Substitutions in an antibody Fv modelled against a VHS domain

The target is a VHS domain-containing protein from Rodentolepis nana.

Target sequence: MEICDALGETDEGPRDAIRAIRKRLTSSAGKDHISIWYTLILIEACLKNCGRRFQAQVANRDFLHDLIKVLLPKHNPPIQLQTKILYMIKVRFPIFF

Starting Fv, with heavy (HC) and light (LC) chains each numbered sequentially: VH: QVQLVQSGAEVKKPGSSVKVSCKASGGSVNNYFNSWVRQAPGQGLEWMGWIIIELGYANYAQKFQGRVIITADESSNTAYMELNSLKSEDTAVYYCAKYERVDKDSPEYKQINALAIWGQGTMVTVSS VL: DIVLTQTPLSLPVSLGDQASISCRSSQSLVDDDGNNYLHWYLQKPGQSPKLLIYKASNRASGVPDRFSGSGSGTDFTLKISRVEAEDLGVYFCSQDGVELPVTFGAGTKLELK

Predicted starting complex, target first:
Amino acid sequence: MEICDALGETDEGPRDAIRAIRKRLTSSAGKDHISIWYTLILIEACLKNCGRRFQAQVANRDFLHDLIKVLLPKHNPPIQLQTKILYMIKVRFPIFF
Amino acid sequence: QVQLVQSGAEVKKPGSSVKVSCKASGGSVNNYFNSWVRQAPGQGLEWMGWIIIELGYANYAQKFQGRVIITADESSNTAYMELNSLKSEDTAVYYCAKYERVDKDSPEYKQINALAIWGQGTMVTVSS
Amino acid sequence: DIVLTQTPLSLPVSLGDQASISCRSSQSLVDDDGNNYLHWYLQKPGQSPKLLIYKASNRASGVPDRFSGSGSGTDFTLKISRVEAEDLGVYFCSQDGVELPVTFGAGTKLELK
Repeated sequence: MEICDALGETDEGPRDAIRAIRKRLTSSAGKDHISIWYTLILIEACLKNCGRRFQAQVANRDFLHDLIKVLLPKHNPPIQLQTKILYMIKVRFPIFF
Repeated sequence: QVQLVQSGAEVKKPGSSVKVSCKASGGSVNNYFNSWVRQAPGQGLEWMGWIIIELGYANYAQKFQGRVIITADESSNTAYMELNSLKSEDTAVYYCAKYERVDKDSPEYKQINALAIWGQGTMVTVSS
Repeated sequence: DIVLTQTPLSLPVSLGDQASISCRSSQSLVDDDGNNYLHWYLQKPGQSPKLLIYKASNRASGVPDRFSGSGSGTDFTLKISRVEAEDLGVYFCSQDGVELPVTFGAGTKLELK
């Protein structure tokens, strides 16, 4: 993937990408569910293709908390988005449970 | 319509533990939060924490951190609240409660962001 | 923690009266989405709390239109236009949606004088 290739070129790339992704998730929660959906697809693609440094930035407690914030009742995610987030958390963050 | 049915009343001695169950029926993924609220006799309501049933991920009010354990069994849609090192001031009715959601595509859609579905309450009495 | 202060703590009424209950928050309950995350409950003797009003002014399903909520920021009011016998009990305001822990006011007992 073009984005994953660009991220792999610098040591700071995965960190900057995750920071931008987290900002997108928190600012879009309850407002732009389509943006959140494609952001999650991007995360999964990067997890598959961008190596262990990106995986380490995703699999942490801060990022888990951001995903849980999207699930908060006040944000009311659509059922499909809710299901995707719950599944991603169960599969990608099992060490925190 | 989601209903919450709690386990029966308990009488406990100081220093012991209690585990209250809360079973949801008629509910599904739409009711993934389960909250616990207690009320001492003649007193107000006090939030203890919540759990996301599907994840077993819990968050606790700081007052109860270290004494309360909230768990869940996803397969039975049951949440549990365990309170340890009981004192007489823990004598209270313990409620489980959930947020109500209706699918956005339903003509009945309303986003209620408050605890709308309550169990019947479980009286826990702590006395010597 | 967000502290909610209700006034009055006891409100004696006659049936048919208008009733008004105040809830003041220690900090603003308006979130980034412009909503006020203040809710109202009625608890009748021996019963679980029942949601009446959510997000300051929205009536929950099955709640009569004689109940209305208003207010913004830190000051909120619940009004009952004509009190009926089924309205007697303890009213709580609650903050849920701004920060954890979820907090409740001390309650206002609506009772016959």

All structures and changes in binding here come from computation, not measurement.

Trial 1 is HC Y32H/F33L/I52Q. HC Y32 hydrogen-bonds to the backbone of target L71 and rests against L71 and Q82, HC F33 covers target L71, L72 and P73, and HC I52 meets target I68. Put simply, the trio is predicted to make this binder stick much less tightly. No reliable pose emerges. Shrinking or polarizing these side chains probably weakens a hydrophobic patch, and the starting design remains the incumbent, the best so far.

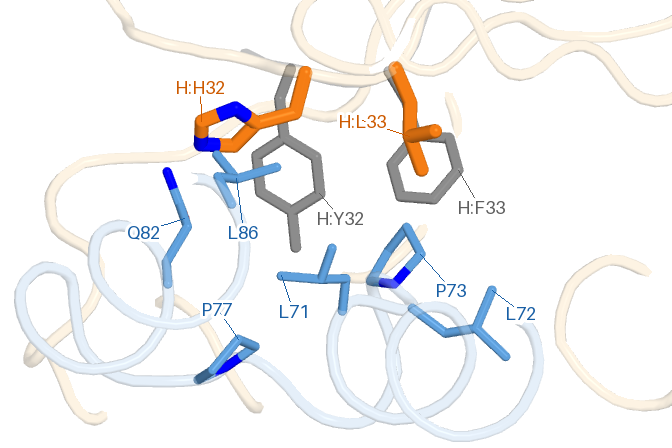
HC Y32H/F33L overlaid on the earlier pose near target L71, L72, P73 and Q82, with old side chains gray, new ones orange and target residues blue. Here and below, any dashes link polar atoms that lie close in one sampled model; the text follows the consensus of the predictions, so the two can differ.

Trial 2 is HC Y32P/D103P with LC E99D. HC Y32 again starts against target L71 and Q82, HC D103 grazes target I79, and LC E99 has no stable contact. If we introduce these substitutions, what we expect to see is tighter binding. HC P32 keeps only the Q82 packing, the other new residues make no lasting contact, and HC L55 leaves target K90. The contacts do not explain the gain, though prolines may stiffen the loops. This variant becomes the incumbent.

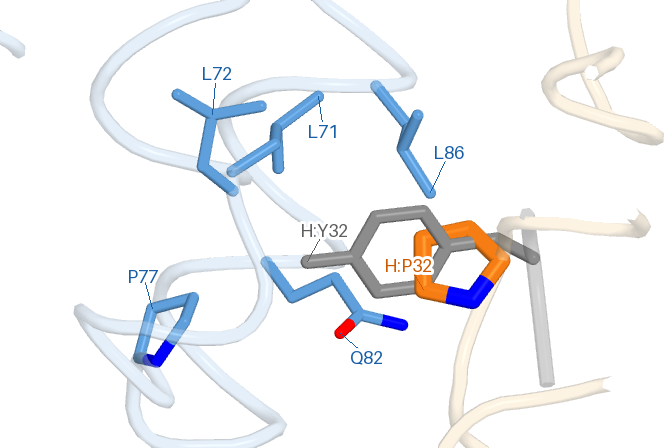
HC Y32P near target L71 and Q82.

Trial 3 is HC L55F/V102H/Y109R. HC L55 nestles among target L86, I89 and F97, while HC V102 and Y109 brush target N76. Seemingly, this variant's predicted affinity is far lower than the incumbent's. It cannot be placed with confidence. Phenylalanine may crowd the leucine's site, or arginine may be repelled by target K74.

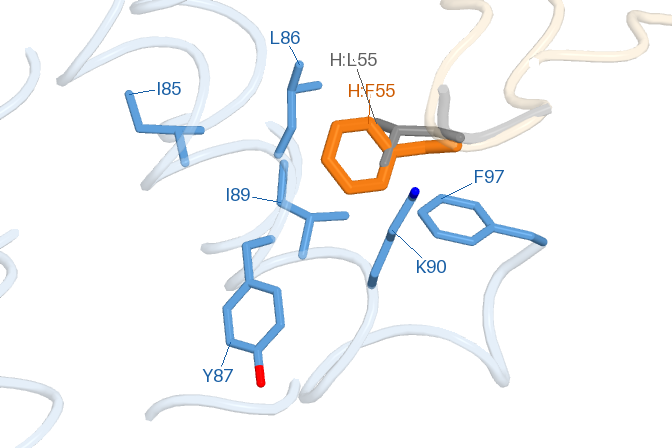
HC L55F overlaid on the earlier pose, among target L86, I89, K90 and F97.

Trial 4 is HC F33Y/L55I with LC D31G. HC F33 and L55 occupy their hydrophobic sites, and LC D31 forms a salt bridge with target K74. Our model suggests that the combination greatly hinders recognition. HC Y33 hydrogen-bonds to the backbone of target L71 and L72, and HC I55 trades target L86 for I68 and K90. The salt bridge disappears, as do the contacts of HC I52 with target I68 and HC Y57 with target H65. The new bonds apparently cannot repay these losses.

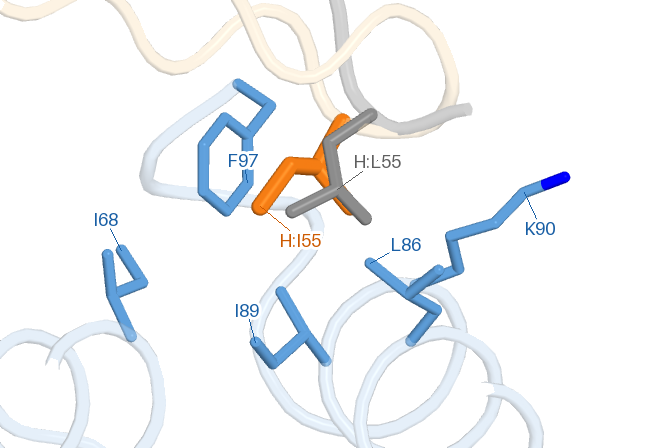
HC L55I among target I68, L86, I89, K90 and F97.

Trial 5 is HC F33Y/R101T with LC D31W. HC F33 covers target L71 to P73, HC R101 hydrogen-bonds to target N76 and the P77 backbone, and LC D31 pairs with target K74. Modelling suggests that the binder loses much of its affinity. The pose is uncertain, but threonine probably lacks arginine's reach, and tryptophan offers lysine no opposite charge.

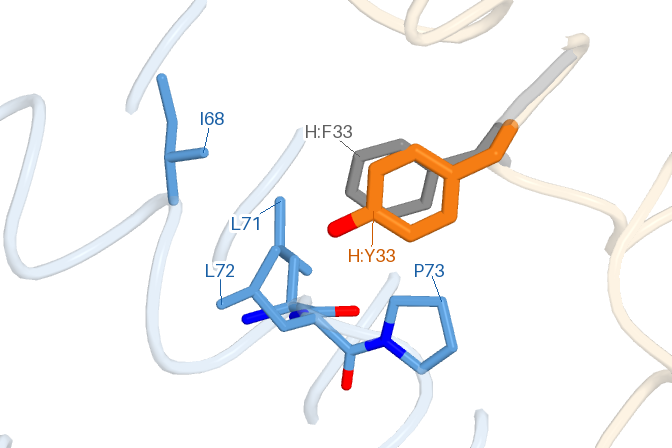
HC F33Y overlaid on the earlier pose, beside target I68, L71, L72 and P73.

Trial 6 is HC K110E alone, in CDR-H3, where the lysine only skims target N76. Put simply, it is predicted to make the binder stick more tightly. The glutamate also only skims N76, but HC Q111 gains packing with target P73 and a backbone hydrogen bond to N76. HC L55 regains target K90, while HC N30 leaves target I79. The charge reversal may settle the loop or suit the region around target K74. This becomes the incumbent.

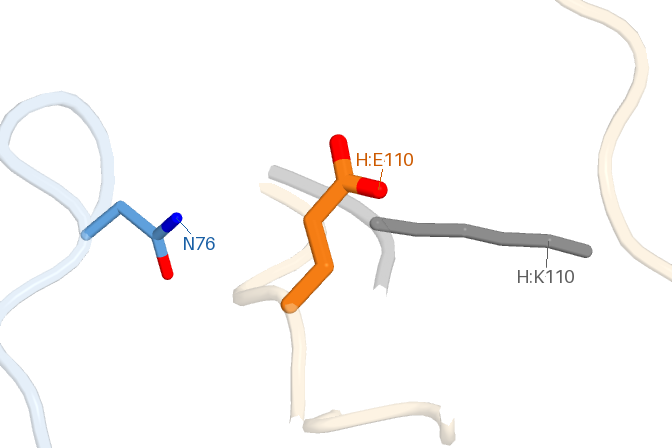
HC K110E near target N76, with the old binder overlaid on the new pose.

Trial 7 is HC D105Y, at a CDR-H3 position with no lasting target contact. If we introduce it, we expect about the same binding. The tyrosine finds no partner either, which probably explains why the incumbent stands.

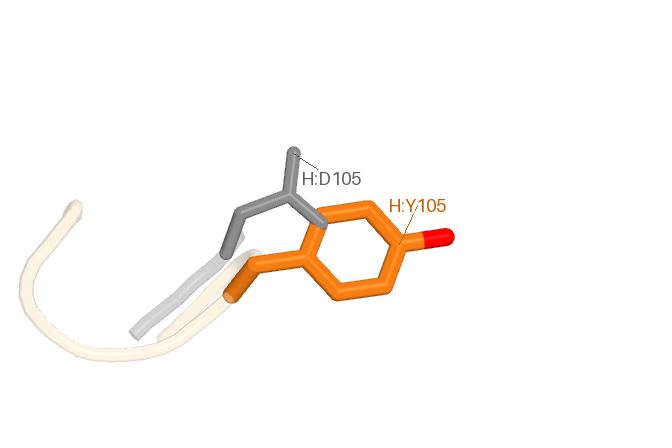
HC D105Y, with no target residue close enough to draw.

Trial 8 is HC Y109P/E110N with LC D31N. Both HC residues lightly touch target N76, and LC D31 holds its salt bridge to target K74. The variant's computed affinity is far below the incumbent's. The new HC residues lose touch with the target, LC N31 merely grazes K74, and the contacts gained in trial 6 vanish. Removing negative charge plausibly contributes, although proline could also distort the loop.

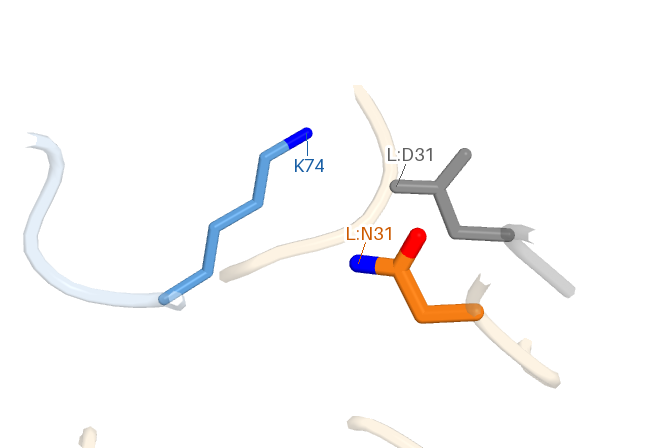
LC D31N beside target K74.

Trial 9 is LC V102I, in CDR-L3, where the valine makes no stable target contact. Our model suggests that it hardly affects recognition. Isoleucine also stays clear, so its extra methylene presumably buries no target surface. The incumbent is kept.

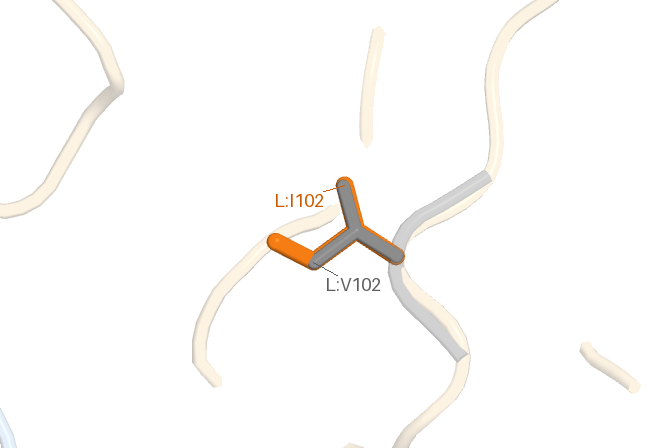
LC V102I, with no target residue within drawing range.

Trial 10 is HC E54Y/L55F with LC Y37Q. HC E54 leans on target L86, HC L55 on target L86, I89 and K90, and LC Y37 on target K74. Modelling suggests a large loss of affinity. As with the earlier L55F variant, no trustworthy pose is found. Adjacent rings may overfill the site, while glutamine removes an aromatic face from K74.

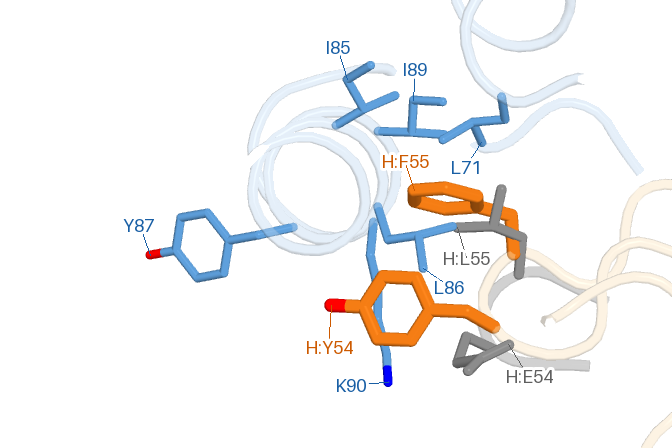
HC L55F/E54Y overlaid on the earlier pose, near target L86, I89 and K90.

Trial 11 is HC W50I/Y99L/Q111W. HC W50 brushes target I68, HC Y99 rests on target P73, and HC Q111 meets target P73 and N76, with a backbone hydrogen bond to the latter. Put simply, the predicted grip becomes much weaker. The placement is unresolved, so it is only a guess that tryptophan is too bulky against this target loop.

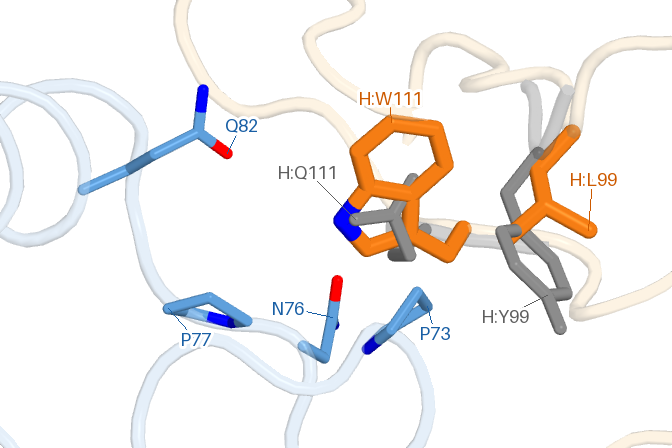
HC Q111W/Y99L near target P73, N76, P77 and Q82.

Trial 12 is HC W50Y/I52T/G56A, all in CDR-H2. HC W50 grazes target I68, HC I52 sits firmly against it, and HC G56 has no steady partner. With these changes we expect much looser binding. HC Y50 and T52 touch I68 only lightly and HC A56 stays clear, though HC L55 picks up I68 and HC Y57 reaches target R61. Threonine probably covers I68 too poorly, and losing glycine may strain the turn.

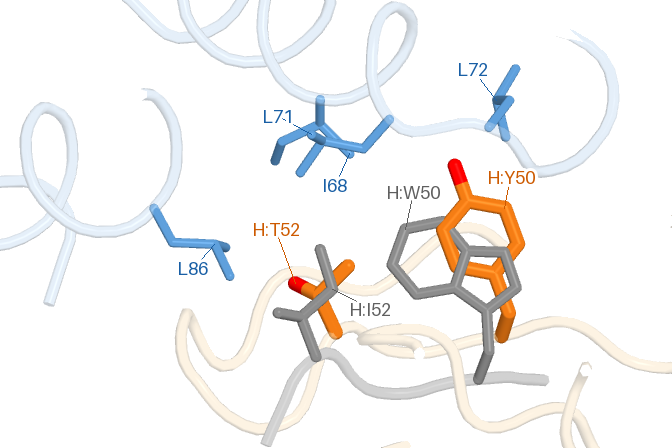
HC I52T/W50Y near target I68, L71 and L72.

Trial 13 is HC N34T with LC G97A/P101R. Only LC G97 engages the target, through a backbone hydrogen bond to K74. Seemingly, this variant's predicted affinity is higher than the incumbent's. LC A97 just brushes K74, and the other new residues make no stable contact. Elsewhere, HC P32 gains target L71, HC Y109 takes over the backbone bond to target N76 from HC Q111, and HC N113 exchanges its packing for a hydrogen bond to the target P73 backbone. The benefit looks indirect and cannot be assigned to one substitution. This becomes the incumbent.

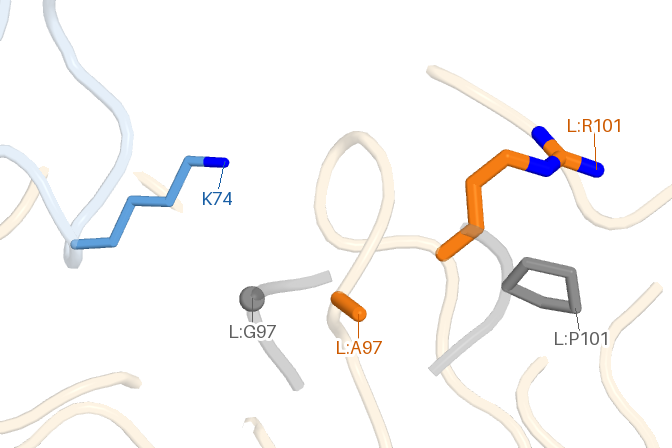
LC G97A/P101R near target K74.

Trial 14 is HC L55V/Y99N/R101Y. HC L55 contacts target L86, I89, K90 and F97, and HC Y99 contacts target P73. HC R101 lies along target I79 and hydrogen-bonds to Q82 and the P77 backbone. Our model suggests that recognition is essentially unchanged. HC V55 and N99 keep the same partners, while HC Y101 keeps only I79. HC N30 and P32 lose contacts, and LC A97 bonds to target K74 through its backbone. Preserved packing may make the lost hydrogen bonds affordable. The incumbent stays.

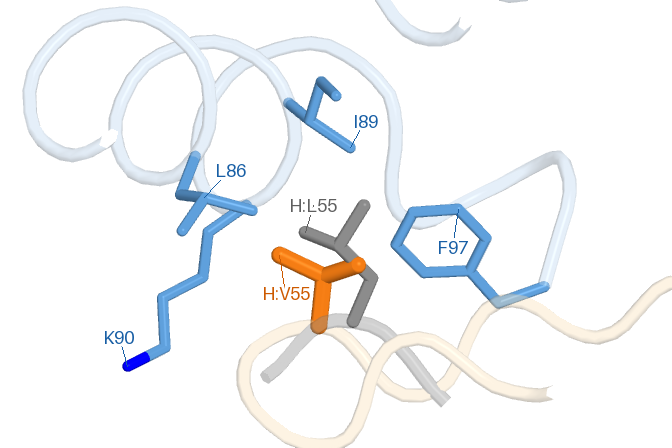
HC L55V among target L86, I89, K90 and F97.

Trial 15 is HC N30T/F33L/L55A. HC N30 makes a backbone hydrogen bond to target Q82, HC F33 spans target I68 and L71 to P73, and HC L55 fills its usual site. Modelling suggests that affinity falls sharply. HC T30 keeps the bond, but HC L33 only grazes target L71, and HC A55 scarcely reaches target I89 and F97. The smaller side chains probably leave both hydrophobic patches underfilled.

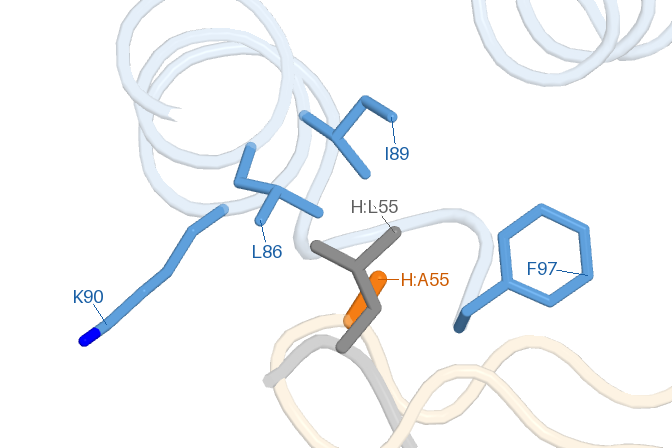
HC L55A among target L86, I89, K90 and F97.

Trial 16 is HC I52Y/R101M with LC D31E. HC I52 sits on target I68, HC R101 engages target P77, I79 and Q82, and LC D31 both packs and pairs with target K74. Put simply, the variant is predicted to stick far less tightly. HC Y52 shifts to target L71 and L86, HC M101 disengages, and HC V29, N30 and P32 lose contacts. LC E31 keeps the salt bridge and LC A97 gains a backbone bond to K74, so the likelier causes are a wedging tyrosine and the uncovered I79.

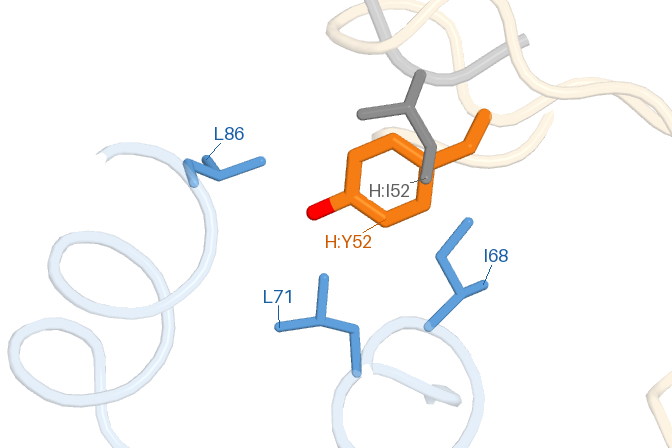
HC I52Y near target I68, L71 and L86.

The best design overall comes from trial 13 and carries HC Y32P/N34T/D103P/K110E with LC G97A/E99D/P101R. It has a confidently modelled interface and is predicted to bind far better than the start.

Its sequence is: VH: QVQLVQSGAEVKKPGSSVKVSCKASGGSVNNPFTSWVRQAPGQGLEWMGWIIIELGYANYAQKFQGRVIITADESSNTAYMELNSLKSEDTAVYYCAKYERVPKDSPEYEQINALAIWGQGTMVTVSS VL: DIVLTQTPLSLPVSLGDQASISCRSSQSLVDDDGNNYLHWYLQKPGQSPKLLIYKASNRASGVPDRFSGSGSGTDFTLKISRVEAEDLGVYFCSQDAVDLRVTFGAGTKLELK

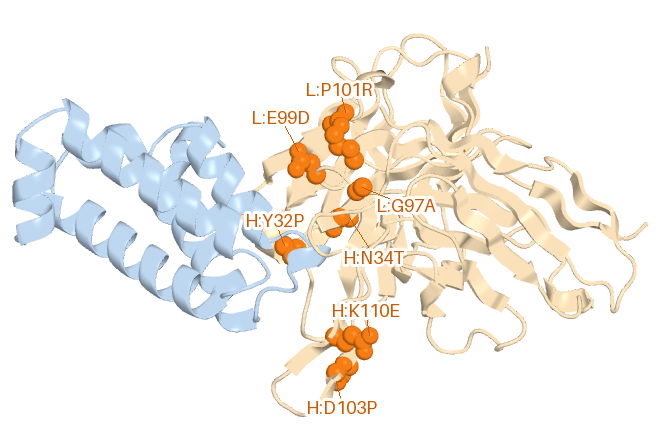
The final complex, with the target pale blue, the binder pale orange and the side chains that differ from the start as orange spheres.

The predictions favor close hydrophobic cover of the target's helices and the adjoining loop. That means phenylalanine at HC 33 over target I68 and L71 to P73, isoleucine at HC 52 on target I68, and leucine or perhaps valine at HC 55 among target L86, I89, K90 and F97. HC Y57 adds aromatic cover for target L64, I68 and F97. Around this core, the favored design pairs target K74 with LC D31 and Y37, and target K90 with framework HC E74. It also keeps a side chain able to cover target I79, arginine or possibly tyrosine, at HC 101.

The predicted gains come largely from positions with little direct contact, and only HC K110E is shown to help by itself. Variants that alter HC 33 or 52, put phenylalanine, isoleucine or alanine at HC 55, or replace LC D31 all fare badly in the models. Those changes always come with others, so they are best avoided as suspects rather than proven causes.